User: The target is a phosphopantetheine-containing protein from Saccharomonospora viridis.

Target sequence: MKSVTVEQIQSIITTKLEQLLMVDPGYIDLDTPVSVYGADSLMRAALVDEVESQLGLAVPASEFHDNPTVRDIAQHLHEAITGN

Starting antibody Fv, with heavy (HC) and light (LC) chains each numbered sequentially: VH: DVQLQESGPSLVKPSQTLSLTCSVTGDTRSVGFWSWIRKFPGNRLEYMGYVTNDGNTFYNPSLKSRISITRDTSKNQYYLDLNSVTTEDTATYYCANLLLEYWGQGTLVTVSA VL: DIVLTQSPATLSVTPGNSVSLSCRASQSISNHLHWYQQKSHESPRLLIKFASKLESGIPSRFSGSGSGTDFTLSINSVETEDFGMYFCQQMYQLPLTFGGGTKLEIK

Model: All structures and effects here are computed, not measured, and come from comparing predicted interfaces.

User: What does HC L99I do?

Model: It makes a far poorer predicted binder than the starting design, our reference. HC Leu99, in CDR-H3, rests against target Thr32, and with isoleucine no reliable pose emerges. Both are hydrophobic, so branching nearer the backbone may be the problem.

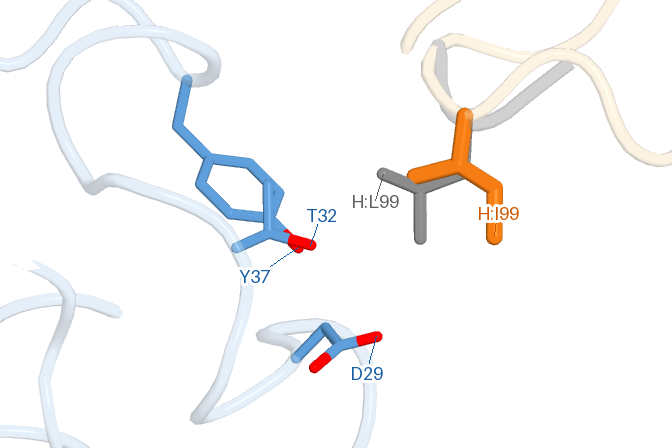
HC L99I overlaid on the reference pose by target Asp29, Thr32 and Tyr37, with the old side chain gray, the new orange and the target blue. Dashes in these pictures mark polar contacts in a single prediction; some don't hold up in repeat predictions, and the text doesn't count them.

User: And LC Y92Q + Q93R?

Model: Predicted binding is weaker. In CDR-L3, Tyr92 hydrogen-bonds to the target's Asp66 backbone and packs against its Asn67, whereas Gln92 only bonds to Asn67 through backbone. LC Arg93 trades a hydrogen bond to Asn67 for packing there and a salt bridge with Asp66, apparently too little compensation.

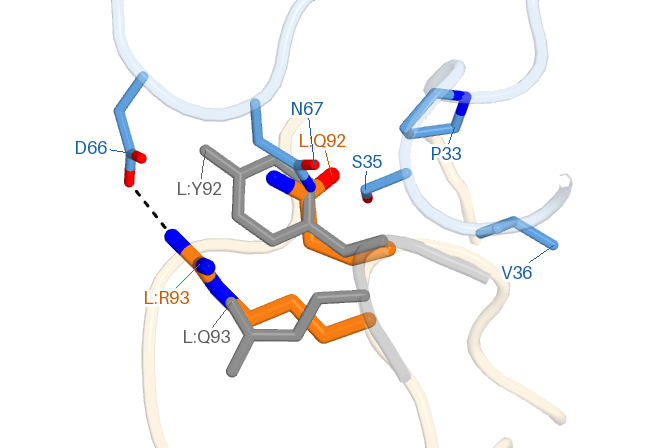
LC Y92Q + Q93R near target Asp66 and Asn67.

User: How does HC L98T fare?

Model: Predicted binding is much weaker, with no dependable pose. Leu98 of CDR-H3 lies against target Val36 and Tyr37, a hydrophobic patch that the shorter, more polar threonine probably covers badly.

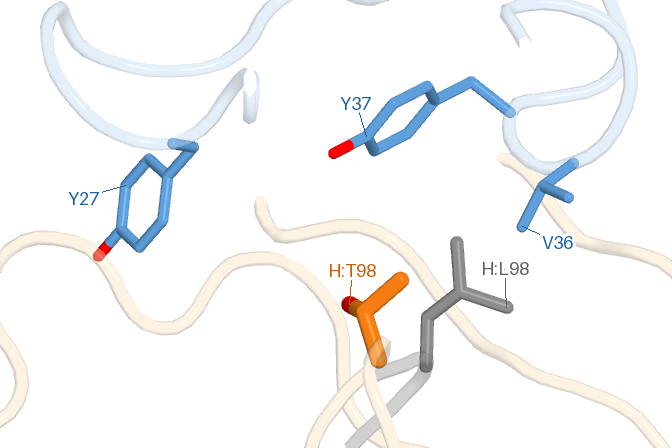
HC L98T beside target Val36 and Tyr37.

User: What about HC Y50F + L98Y?

Model: This mutant is a far poorer predicted binder and cannot be placed confidently. HC Tyr50, in CDR-H2, only grazes target Val36, Tyr37 and Gly38. Losing its hydroxyl could matter, as could crowding from a ring at HC 98.

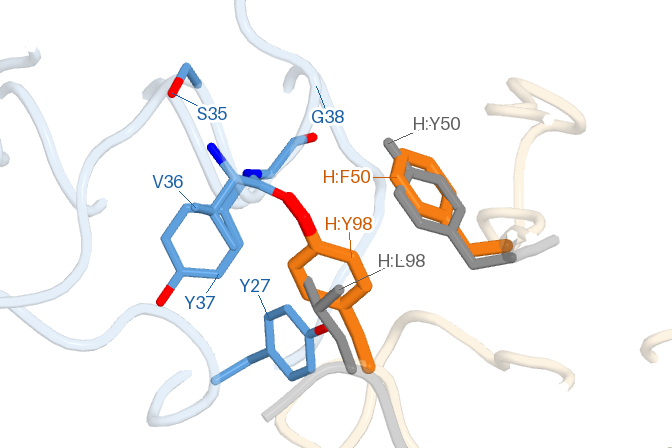
HC Y50F + L98Y around target Val36, Tyr37 and Gly38.

User: What happens with HC R29T + F33E?

Model: Predicted binding weakens sharply, leaving the pose uncertain. In CDR-H1, Arg29 hardly reaches target Asp24, but Phe33 nestles against target Val23, Tyr27 and Tyr37. A charge in that hydrophobic cluster is the likelier cause, though neither mutation is tested alone.

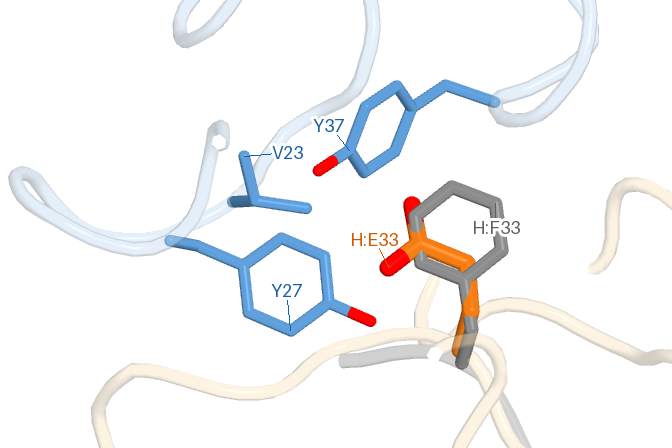
HC F33E overlaid on the reference pose by target Val23, Tyr27 and Tyr37.

User: And HC S30D + L98R?

Model: It is a much poorer predicted binder, without a settled pose. HC Ser30 merely brushes target Tyr27. Arginine may suit the Val36 and Tyr37 patch badly, while the added aspartate could be repelled by nearby acidic target residues.

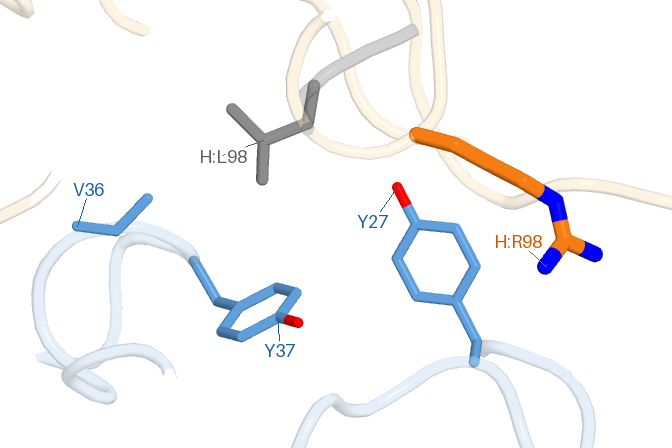
HC L98R overlaid on the reference pose by target Val36 and Tyr37.

User: What comes of HC Y50M + LC L94I?

Model: Predicted binding is far weaker, and no convincing complex forms. The mutant loses the HC Tyr50 ring and reshapes LC Leu94, which touches target Val36 from CDR-L3. Either could disturb the fit around that valine.

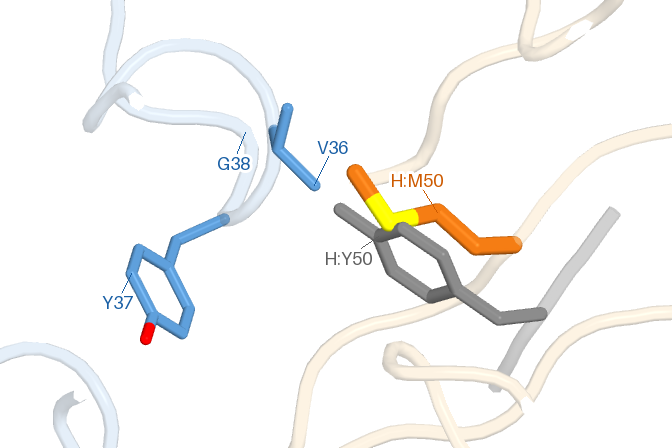
HC Y50M near target Val36, Tyr37 and Gly38.

User: How about HC L99Y + LC Q93T?

Model: This is a better predicted binder and becomes the reference. Where leucine meets only target Thr32, HC Tyr99 packs against Tyr27, Asp29, Thr32 and Tyr37, hydrogen-bonding to Tyr37 and the Tyr27 and Asp29 backbones. A ring with a polar tip seems suited to this mixed surface. LC Thr93 gives up the hydrogen bond to target Asn67, while HC Tyr50 gains one to the Gly38 backbone. Tyr99 plausibly drives the gain, but is not isolated.

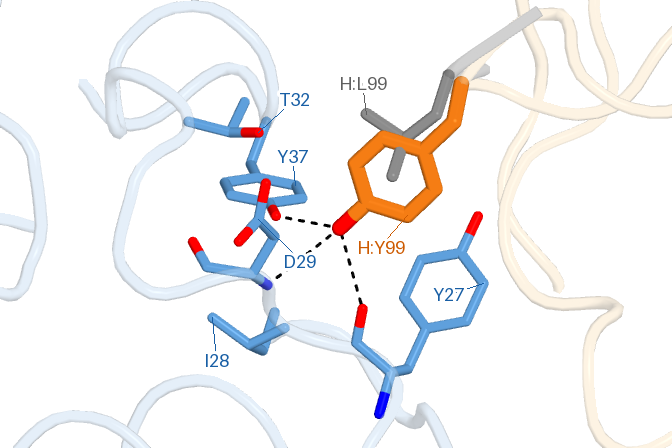
HC L99Y among target Tyr27, Asp29, Thr32 and Tyr37.

User: What does HC L98P do?

Model: Against the new reference, predicted binding is much weaker, with no trustworthy pose. Proline probably shortens the reach to target Val36 and Tyr37, and may distort CDR-H3.

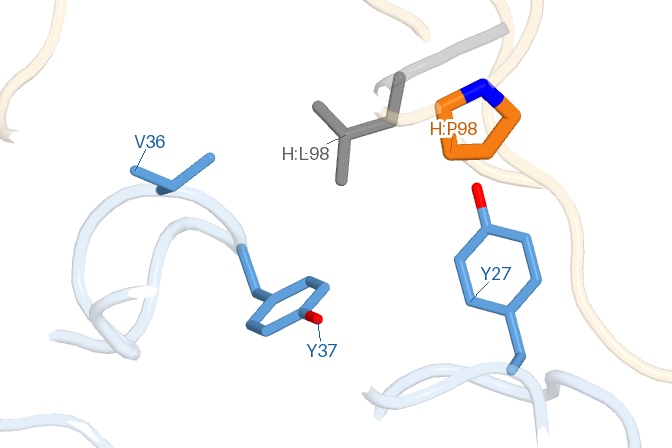
HC L98P overlaid on the reference pose by target Val36 and Tyr37.

User: And HC G32F + LC H32Y?

Model: The pair gives a far poorer predicted binder whose placement is unresolved. In the reference, HC Gly32 skims target Val23 and Tyr27, and LC His32, in CDR-L1, leans on target Pro33. Both side chains grow, but these contacts do not reveal which matters.

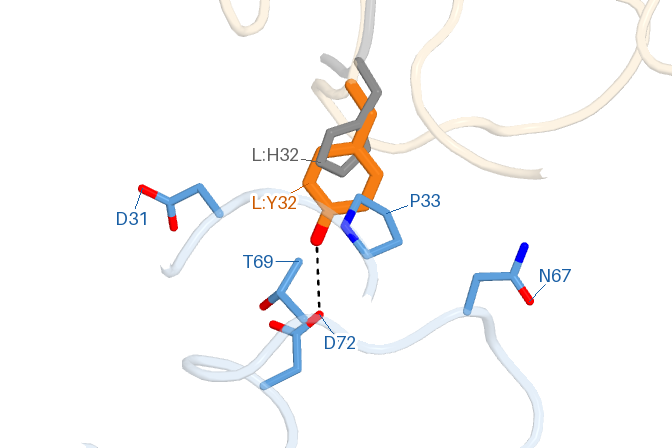
LC H32Y near target Asp31 and Pro33.

User: What about HC G32W + LC H32V?

Model: Predicted binding is about the same, so the reference stays. HC Trp32 adds packing on target Met22, Val23 and Tyr27, and LC Val32 still meets Pro33. LC Phe50 and Met91 pick up target Asp29 and Thr32 respectively, but HC Phe33 loses Leu21, and the HC Tyr50 backbone partner shifts from Tyr37 to Val36. Gains and losses may cancel, and bulk alone at HC 32 seems not to explain the previous result.

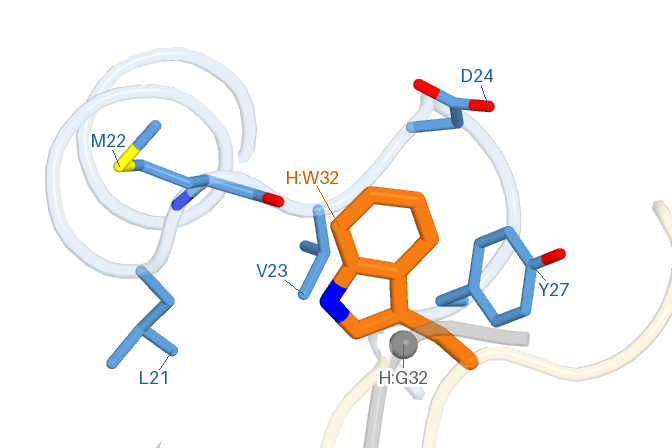
HC G32W beside target Met22, Val23 and Tyr27.

User: How does HC N53L + Y99M fare?

Model: It is a much poorer predicted binder, lacking a credible pose. Methionine cannot reproduce the ring and hydroxyl of HC Tyr99, a likely cost. However, HC Asn53, at the edge of target Met22, changes too.

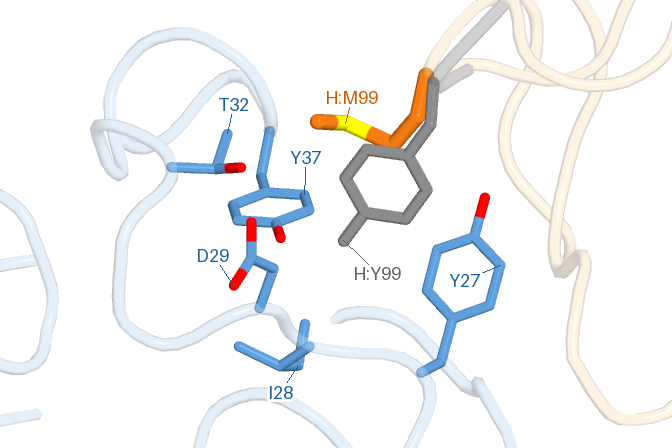
HC Y99M overlaid on the reference pose by target Tyr27, Asp29, Thr32 and Tyr37.

User: And HC F33W?

Model: Predicted binding is weaker. Tryptophan keeps phenylalanine's packing on target Leu21, Val23, Tyr27 and Tyr37, and the backbone hydrogen bond with Tyr27. Yet HC Tyr50 loses its bonds to the target's Tyr37 and Gly38 backbones, suggesting that the larger ring nudges its surroundings.

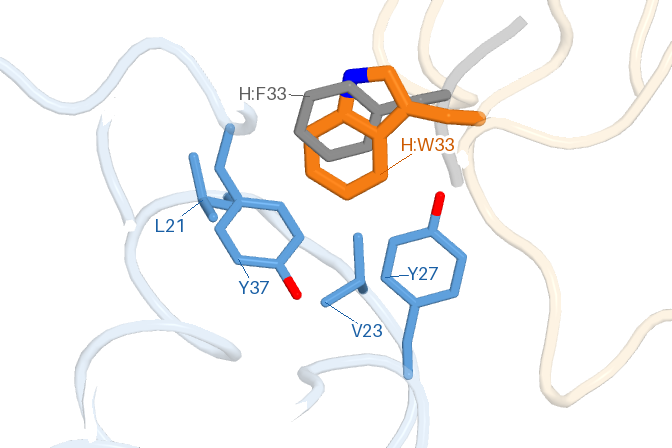
HC F33W against target Leu21, Val23, Tyr27 and Tyr37.

User: What happens with LC F50N?

Model: The mutant is a better predicted binder and takes over as the reference. Phe50, in CDR-L2, presses on target Asp31, which asparagine scarcely touches, and HC Tyr50 loses its bond to target Gly38. The contacts do not explain the gain; perhaps a small polar residue suits this acidic edge better.

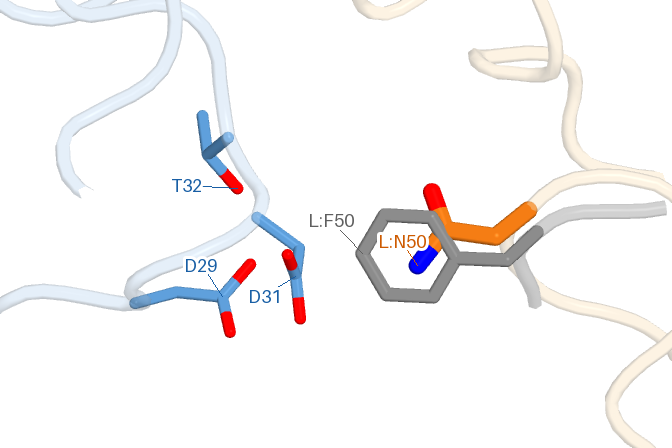
LC F50N near target Asp29, Asp31 and Thr32.

User: What about HC R29I + V31N?

Model: Predicted binding is stronger, making this the reference. HC Val31 only grazes target Tyr27, whereas Asn31 packs against target Asp24 and hydrogen-bonds to its backbone. HC Ile29 makes no lasting contact. HC Asn53 now packs on target Met22 and bonds to its backbone, and HC Tyr50 bonds to the Val36 backbone. The amide at HC 31 may anchor the loop, though the mutations cannot be credited separately.

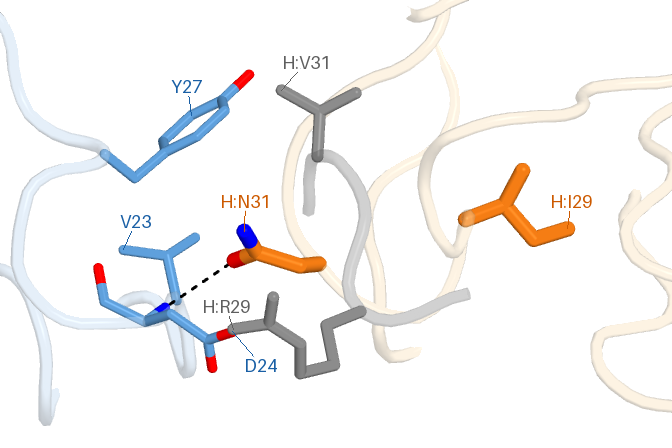
HC R29I + V31N near target Val23, Asp24 and Tyr27.

User: And HC L98Y + LC Y92Q?

Model: Predicted binding is far weaker, with no reliable pose. HC Leu98 again leaves the target's Val36 and Tyr37 patch. Also replaced is LC Tyr92, which packs on target Asn67, bonds to the Asp66 backbone and makes backbone hydrogen bonds with Ser35 and Asn67. Either loss could contribute.

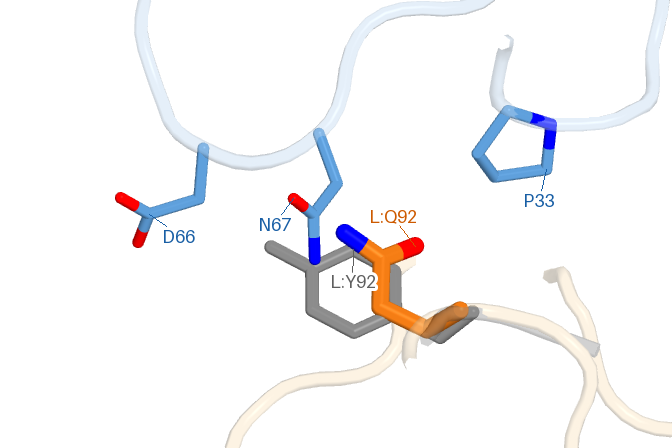
LC Y92Q overlaid on the reference pose by target Pro33, Asp66 and Asn67.

User: Which design is best overall, and what does this target want?

Model: The best carries HC R29I + V31N + L99Y and LC F50N + Q93T. It is a far better predicted binder than the start, with a confidently modelled interface.

Its sequence: VH: DVQLQESGPSLVKPSQTLSLTCSVTGDTISNGFWSWIRKFPGNRLEYMGYVTNDGNTFYNPSLKSRISITRDTSKNQYYLDLNSVTTEDTATYYCANLYLEYWGQGTLVTVSA VL: DIVLTQSPATLSVTPGNSVSLSCRASQSISNHLHWYQQKSHESPRLLIKNASKLESGIPSRFSGSGSGTDFTLSINSVETEDFGMYFCQQMYTLPLTFGGGTKLEIK

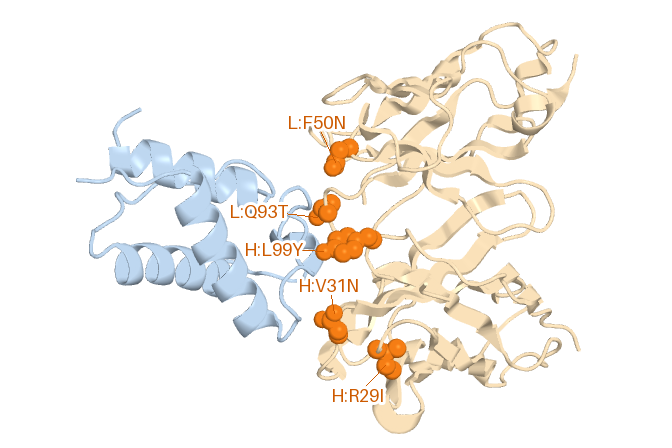
The final complex, with the target pale blue, the binder pale orange and side chains that differ from the start as orange spheres.

The predictions favor a closely fitted hydrophobic center: HC Leu98 on target Val36 and Tyr37, LC Met91 and Leu94 on Val36, and HC Phe33 against Leu21, Val23, Tyr27 and Tyr37. Around it they favor side chains that hydrogen-bond to the target's backbone: HC Tyr99 at Tyr27 and Asp29, HC Tyr50 at Val36, LC Tyr92 at Asp66, and HC Asn31 and Asn53 at Asp24 and Met22. Beside target Asp31, they prefer asparagine to phenylalanine at LC 50.

They disfavor every tested replacement of HC Leu98, isoleucine at HC 99 and tryptophan at HC 33. Mutants that put a charge at HC 33 or replace HC Tyr50 or LC Tyr92 are also poorer predicted binders, although that evidence comes only from paired mutations.